Researcher: How does a small helical binder grip a site that offers mostly backbone, charged side chains and a little hydrophobic surface? The target is a DUF3630 domain-containing protein from Alteromonadaceae, possibly just one domain of it, and the minibinder has 80 residues.

Target: MQQLTTQSLTEALSLSDNGQLMINLPLPATPLAFTRLCEGLGKVFDQPPTELEWGADRAQARYLLPDMDLLLQAEWLCEAMWLTPSGYTQDYQNATEALQALLCRVANE

Starting binder: SRLSPAEREEMERLRGELAVLAPELEAVADDPAKSPAIRKLAEKTARVIKELLAMDRSGQFFLDYHRELVEKSRAIIAAN

Predicted complex (target, then binder):
Amino acid sequence: MQQLTTQSLTEALSLSDNGQLMINLPLPATPLAFTRLCEGLGKVFDQPPTELEWGADRAQARYLLPDMDLLLQAEWLCEAMWLTPSGYTQDYQNATEALQALLCRVANE
Amino acid sequence: SRLSPAEREEMERLRGELAVLAPELEAVADDPAKSPAIRKLAEKTARVIKELLAMDRSGQFFLDYHRELVEKSRAIIAAN
């Protein structure tokens, strides 16, 4: 399945019940596949990924957006990938509001 | 980013804690009084700990990972 277009990546994003922005795609099988996913999402966010890390059961990348410092996180034990802000502007009351704004923004592009 | 001296000391402490928690998780994985779901989670978590401890990596990502894995391991051990 070929899922790395900007449209398909945007369509894979959804807010969960606990306020996390989930990436509903199969977890990458290799560090290279993870890097390619991060680069594809960089086009969605209009910022390149930075600080890519690959660990035992987790991987992470960072996106420095104008309004938030966004982490992409993957964990194979939980079979999940999600986005969470490590920081955001004072214009947002909480992380969920920042993620809602991000989702709305990328859906309208 | 590089860890501060205090963060490096914390990393070594967390690695020591994980070394103790891994066999405790293995005991949970073999405990017939625990649910199959908890036993499977304990087995997988112990395996992840061993893989992580075999790595000689540093930086904030790995420090946070060690912190969270200690918390997860203790929660699994406390679960019924």
């Amino acid at each position: 399945m070929q899922q790395l277009t900007t449209q398909s990546l945007t369509e894979a994003l959804s807010l969960s019940d606990n306020g996390q922005l989930m990436i509903n795609l199969p977890l990458p099988a290799t560090p290279l596949a993870f890097t390619r996913l991060c680069e594809g999402l960089g086009k969605v966010f209009d910022q390149p990924p930075t600080e890519l890390e690959w660990g035992a059961d987790r991987a992470q990348a960072r996106y420095l957006l104008p309004d938030m410092d966004l982490l992409l996180q993957a964990e194979w034990l939980c079979e999940a990938m999600w986005l969470t802000p490590s920081g955001y502007t004072q214009d947002y009351q909480n992380a969920t509001e920042a993620l809602q704004a991000l989702l709305c923004r990328v859906a309208n592009e | 980013s590089r860890l501060s001296p205090a963060e490096r000391e914390e990393m070594e402490r967390l690695r020591g804690e994980l070394a103790v928690l891994a066999p405790e998780l293995e005991a949970v994985a073999d405990d017939p009084a625990k649910s199959p779901a908890i036993r499977k989670l304990a087995e997988k978590t112990a395996r992840v700990i061993k893989e992580l401890l075999a790595m000689d990596r540093s930086g904030q990502f790995f420090l946070d990972y060690h912190r969270e894995l200690v918390e997860k391991s203790r929660a699994i051990i406390a679960a019924n």

Modeller: The structures and binding outcomes here are all computed, not measured. The site centres on a target loop from Glu53 to Asp57, followed by Arg58, Ala59 and Gln60 in a strand, with Glu75 and Leu77 nearby. The binder meets it with its second and third helices. Each mutant is compared with the parent, the best design so far, and every edit is in the binder.

Researcher: Does p.Leu41Trp + p.Glu51Val push affinity up or down?

Modeller: Down, in the prediction. In the parent, these second-helix residues rest against target Leu77 and Ala56 respectively. The mutant has no reliable pose, so its contacts are unknown. Tryptophan may be too bulky, or valine too short and ill-suited to a helix.

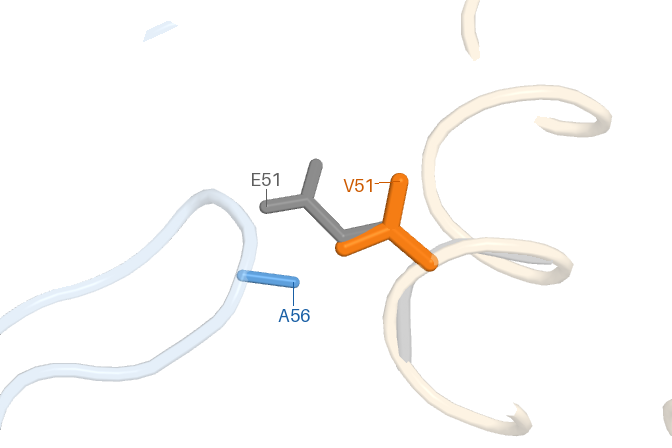
p.Glu51Val near target Ala56, overlaid on the parent's pose, with the old side chain gray, the new one orange and the target blue. Only one of the repeated predictions is pictured each time, with dashes for its possible hydrogen bonds; the description keeps to bonds found in a majority of the models.

Researcher: With p.Phe62Tyr + p.Glu68Ala, would the binder hold on more firmly?

Modeller: No, far less firmly, as modelled. On the third helix, Phe62 lies against target Gly55, and Glu68 forms a salt bridge with target Arg58. Alanine cannot make that bridge, and tyrosine adds a hydroxyl to accommodate. Either could explain why no convincing pose emerges.

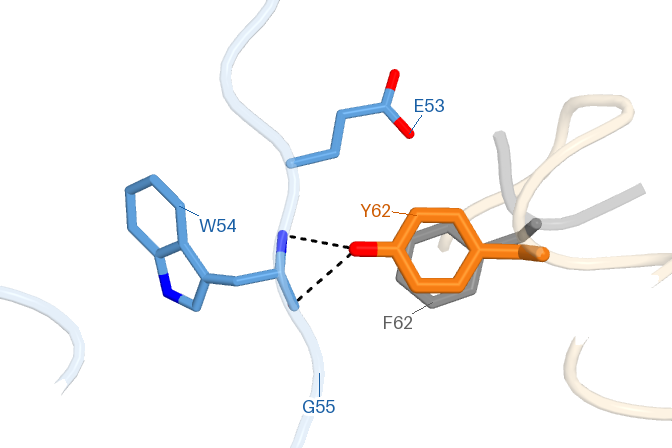
p.Phe62Tyr beside target Glu53, Trp54 and Gly55.

Researcher: Is p.Val48Ala + p.Glu51Phe likely to strengthen binding?

Modeller: No, it probably weakens it greatly. The binder's Val48 and Glu51 sit a helical turn apart, touching target Asp57 and Ala56. Shrinking one while enlarging the other may spoil the fit to the loop, though the new arrangement is uncertain.

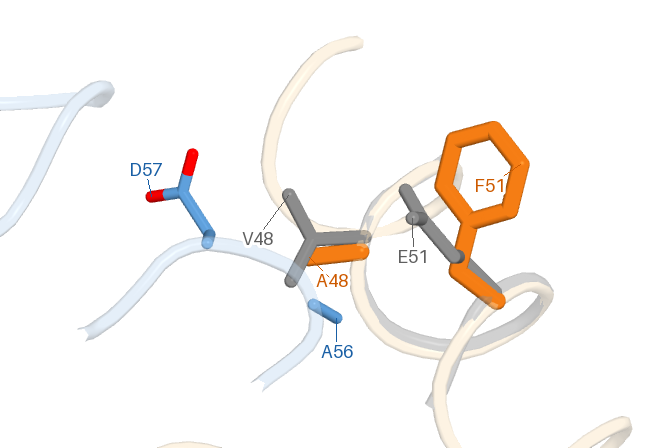
p.Val48Ala + p.Glu51Phe overlaid on the parent's pose, with target Ala56 and Asp57.

Researcher: How does p.Val48Asn + p.Lys72Glu alter the interaction?

Modeller: The predicted interaction is greatly diminished, and the pose is unclear. Lys72, on the binder's third helix, pairs with target Glu75 despite lying near the positive Arg58. Glutamate would turn that pairing into repulsion, while asparagine makes the contact with target Asp57 polar.

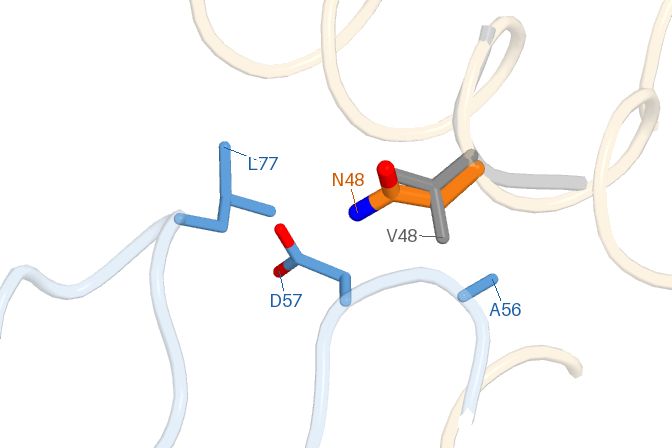
p.Val48Asn overlaid on the parent's pose, with target Ala56, Asp57 and Leu77.

Researcher: Should p.Thr45Trp + p.Val48Gln be avoided?

Modeller: Yes, computed binding drops sharply. Thr45, on the binder's second helix, only grazes target Leu77, but that need not mean there is room for tryptophan. Glutamine also replaces the compact valine against target Asp57. Without a trustworthy pose, I can't say which matters more.

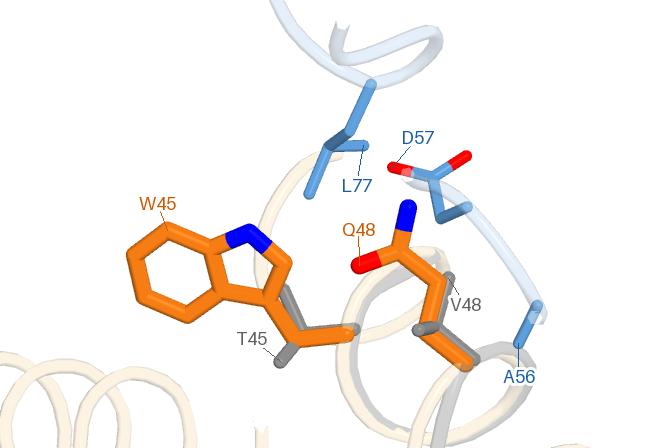
p.Thr45Trp + p.Val48Gln overlaid on the parent's pose, with target Ala56, Asp57 and Leu77.

Researcher: Is p.Val48Gln + p.Phe61Leu bad news for binding?

Modeller: Yes, very bad news in the prediction, with no settled pose. Phe61, on the binder's third helix, spans target Glu53, Arg58, Ala59 and Gln60. Leucine would probably cover less of that surface, but the accompanying glutamine also appears in the previous mutant and could account for the loss.

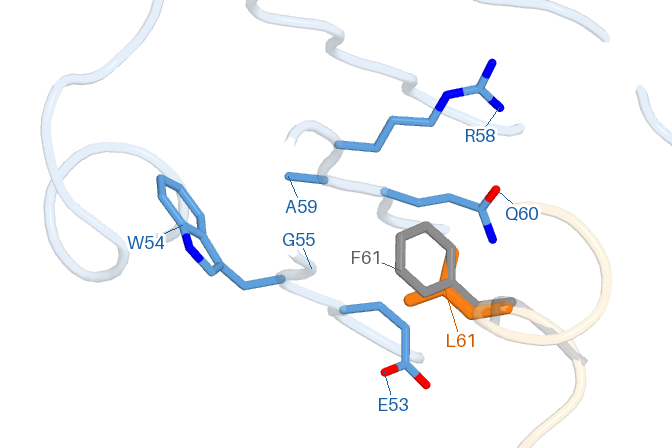
p.Phe61Leu overlaid on the parent's pose, with target Glu53 to Gly55 and Arg58 to Gln60.

Researcher: Which way does p.Lys44Gln + p.Phe61Tyr move affinity?

Modeller: It is expected to go down. The binder's Lys44, on the second helix, leans on target Leu77, presumably through its hydrocarbon stem, which is shorter in glutamine. Tyrosine keeps the ring at 61, but its hydroxyl may not fit. The pose is too uncertain to check either idea.

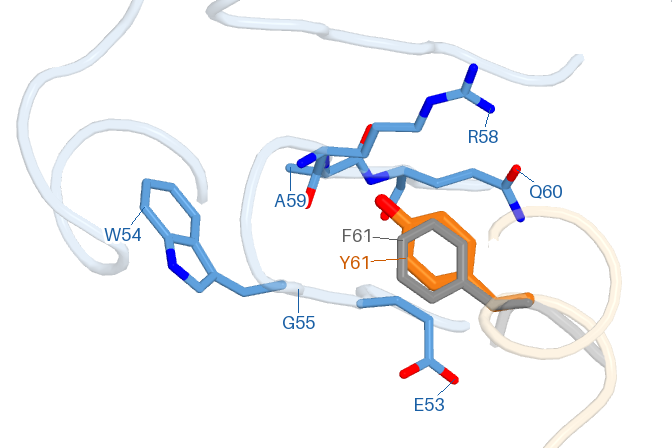
p.Phe61Tyr overlaid on the parent's pose, with target Glu53 to Gly55 and Arg58 to Gln60.

Researcher: Would p.Glu51Asp + p.Phe62His give a firmer hold?

Modeller: No, the modelled hold is weaker, with no dependable pose. Aspartate keeps the charge but has less reach toward target Ala56. Histidine offers target Gly55 a smaller, more polar ring. Glycine has no side chain, so a broad nonpolar face may cover its backbone better.

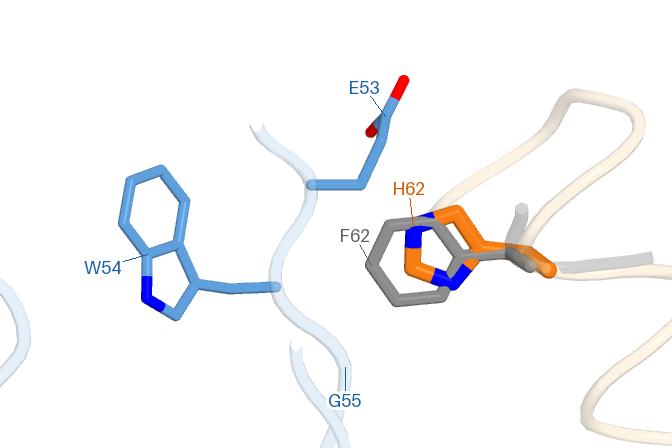
p.Phe62His beside target Glu53, Trp54 and Gly55.

Researcher: Is stronger binding likely with p.Lys44Arg + p.Glu68Met?

Modeller: No, it is probably weaker. Arginine keeps a long, positive side chain where lysine meets target Leu77, whereas methionine gives up the salt bridge to target Arg58. I suspect the missing charge, but the edits come together and the pose is unresolved.

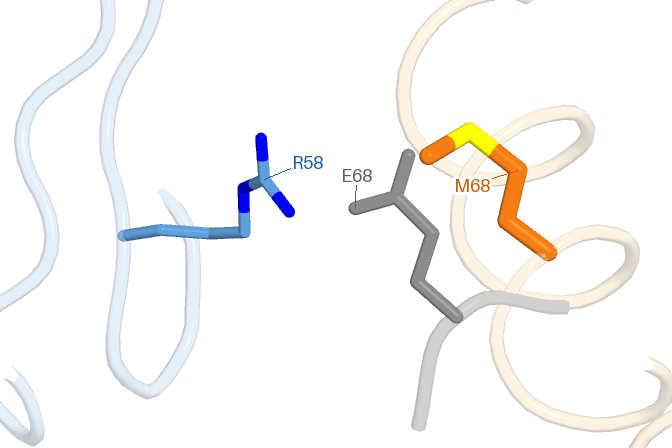
p.Glu68Met beside target Arg58.

Researcher: What does p.Met55Val + p.Tyr65His do to the interaction?

Modeller: It leaves the predicted strength about the same. The binder's Met55, on the second helix, covers target Gly55 and Ala56, while valine makes no lasting contact. On the third helix, Tyr65 touches target Asp57 and Arg58 and hydrogen-bonds to the Asp57 backbone. Histidine also bonds to Asp57, and touches Ala56 and Arg58.

Elsewhere, binder Leu41 and Lys44 leave target Leu77, and Glu68 stops packing against Arg58. The contacts don't explain why these losses cost so little. The starting design remains the parent.

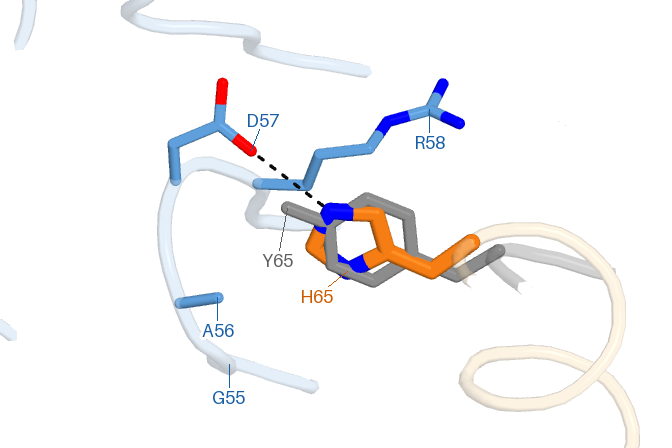
p.Tyr65His beside target Gly55, Ala56, Asp57 and Arg58.

Researcher: Is p.Thr45Val + p.Glu68Asp one to avoid?

Modeller: No, it boosts predicted binding and becomes the parent. Valine, like threonine, only brushes target Leu77, and aspartate keeps both the packing and the salt bridge with target Arg58. These unchanged contacts don't account for the gain. A less polar residue at 45 or a less flexible acid at 68 might help.

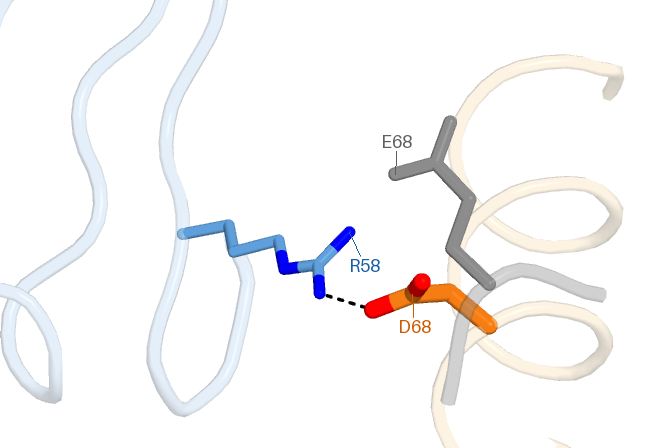
p.Glu68Asp beside target Arg58.

Researcher: Does p.Glu51His + p.Leu52Val spell trouble for binding?

Modeller: Yes, serious trouble, as computed. Both second-helix residues face target Ala56, with Glu51 against it and Leu52 just within reach. A rigid ring and a shorter, beta-branched side chain may reshape that surface, but there is no credible pose to show how.

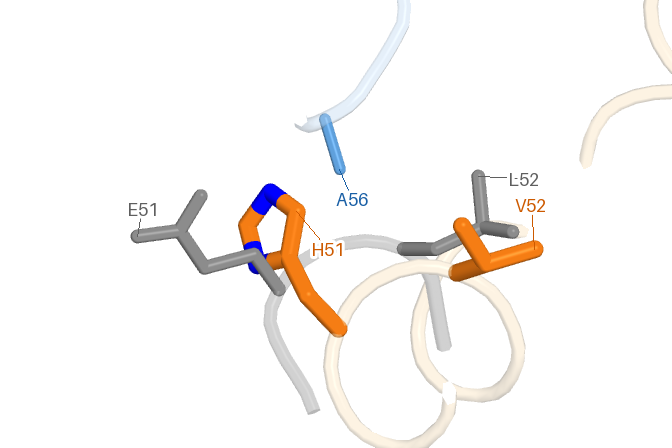
p.Glu51His + p.Leu52Val beside target Ala56.

Researcher: Does affinity rise or fall with p.Tyr65Arg + p.Lys72Ile?

Modeller: It is predicted to fall, and the pose becomes uncertain. Arginine would put a positive charge beside target Arg58, in place of the tyrosine that bonds to the loop backbone. Isoleucine removes Lys72's charge from near that same arginine, but any relief seems insufficient.

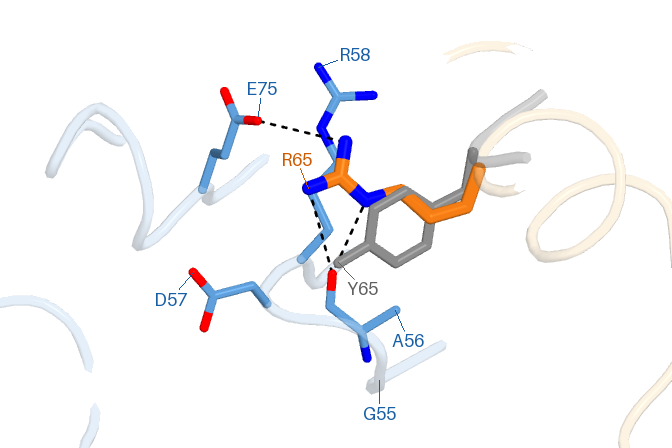
p.Tyr65Arg with target Gly55 to Arg58 and Glu75.

Researcher: Would the binder grip more tightly with p.Val48Arg + p.Phe62Asn?

Modeller: No, much less tightly in the prediction. Arginine might seem a partner for target Asp57, but it is far larger than the valine that fits there. Asparagine removes the ring over target Gly55. No clear pose emerges, and both edits plausibly disrupt close packing.

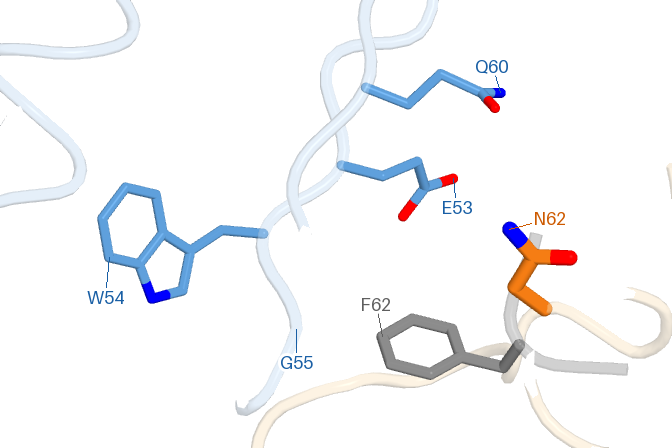
p.Phe62Asn overlaid on the parent's pose, with target Glu53, Trp54, Gly55 and Gln60.

Researcher: Is p.Lys44Ser + p.Phe62Tyr likely to improve binding?

Modeller: No, a large loss is expected, with no reliable pose. Serine probably cannot reach target Leu77 as lysine does. Tyrosine over target Gly55 now features in two much poorer mutants, which casts suspicion on its hydroxyl, although each carries another edit.

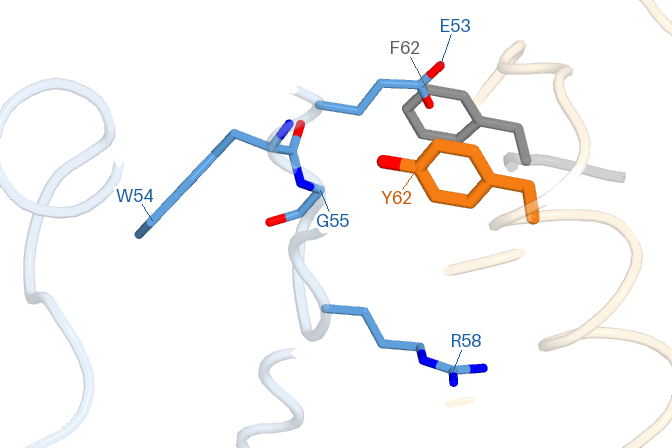
p.Phe62Tyr beside target Glu53, Trp54, Gly55 and Arg58.

Researcher: How does the interaction respond to p.Tyr65Glu + p.Lys72Arg?

Modeller: The modelled interaction is enhanced, and this becomes the parent. Tyrosine bonds only to the backbone of target Asp57, whereas glutamate bonds to the backbones of Ala56, Asp57 and Arg58 and packs against Gly55, Ala56 and Arg58. A carboxylate is well suited to accepting hydrogen bonds from successive backbone NH groups.

Arg72 touches target Leu77, without lysine's close approach to Arg58. Binder Val48 and Leu52 also settle against target Ala56, and Phe61 against Gly55. The backbone bonds are an attractive explanation, but either edit may contribute.

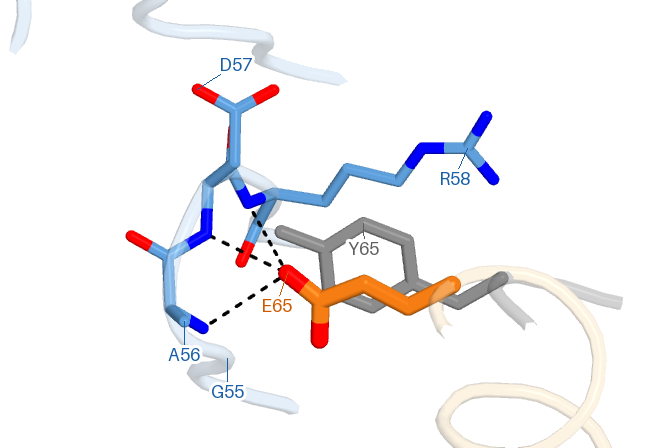
p.Tyr65Glu beside target Gly55, Ala56, Asp57 and Arg58.

Researcher: Should a design steer clear of p.Val48Ser + p.Glu51Arg?

Modeller: Yes, predicted binding drops. Val48 packs against target Ala56 and Asp57, which serine scarcely reaches. Arginine keeps the Ala56 contact and adds a hydrogen bond to its backbone, but binder Glu65 stops packing against target Arg58. The extra bond apparently does not make up for the looser fit.

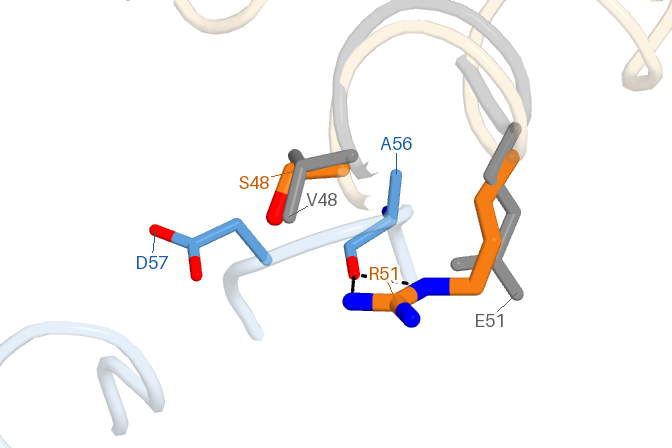
p.Val48Ser + p.Glu51Arg beside target Ala56 and Asp57.

Researcher: Is p.Asp56Gly + p.Arg72Lys bad news for the binder?

Modeller: No, the prediction is good news, and both edits are kept. The restored Lys72 retains the contact with target Leu77 and forms a salt bridge with Glu75, though it is again near Arg58. Binder Asp68 also comes close to the like-charged target Asp57.

The binder's position 56 lies in a loop and makes no persistent target contact as either aspartate or glycine. Glycine might ease the turn between helices, so the salt bridge cannot take sole credit.

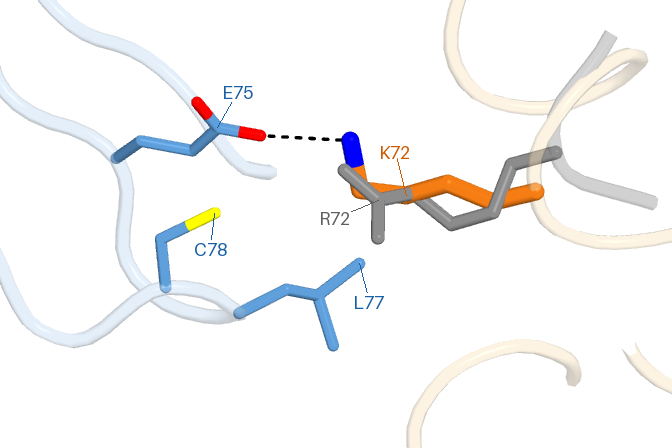
p.Arg72Lys beside target Glu75, Leu77 and Cys78.

Researcher: Which design comes out best overall?

Modeller: That one, which differs from the start by p.Thr45Val + p.Asp56Gly + p.Tyr65Glu + p.Glu68Asp. It is predicted to bind far better than the starting design, with a confidently modelled interface.

Final binder: SRLSPAEREEMERLRGELAVLAPELEAVADDPAKSPAIRKLAEKVARVIKELLAMGRSGQFFLDEHRDLVEKSRAIIAAN

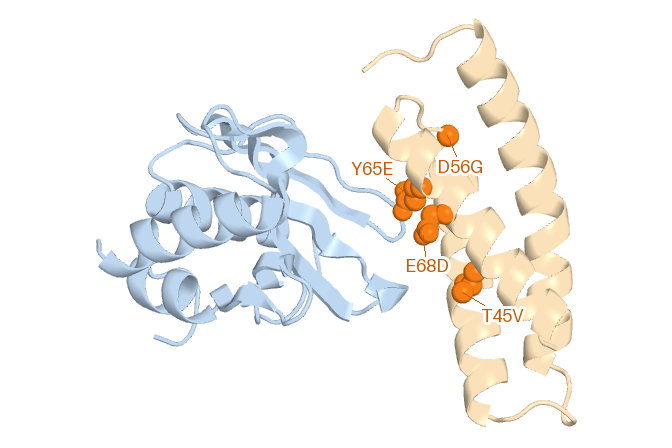
The whole final complex, with the target pale blue, the binder pale orange and the side chains that differ from the start as orange spheres.

Researcher: What does this target want from a binder?

Modeller: The predictions favor a carboxylate at binder position 65, bonded to the target backbone from Ala56 to Arg58, with close packing around it. Phe61 covers the target's loop and adjoining strand, and Phe62 lies over its Gly55. Binder Val48, Glu51, Leu52 and Met55 meet the loop at Ala56 and its neighbours, though a mutant lacking Met55 holds level.

Further along, they favor an acid at binder position 68 for target Arg58, and a lysine at 72 that reaches target Glu75 and Leu77. Binder Lys44 and Val45 also supply hydrocarbon surface against Leu77.

They disfavor mutants that replace the compact valine at 48, alter either phenylalanine, change Lys44 or Glu51, remove the acid at 68 or put arginine at 65. Since every mutant carries two edits, these are patterns across pairs, and no single position's effect is isolated.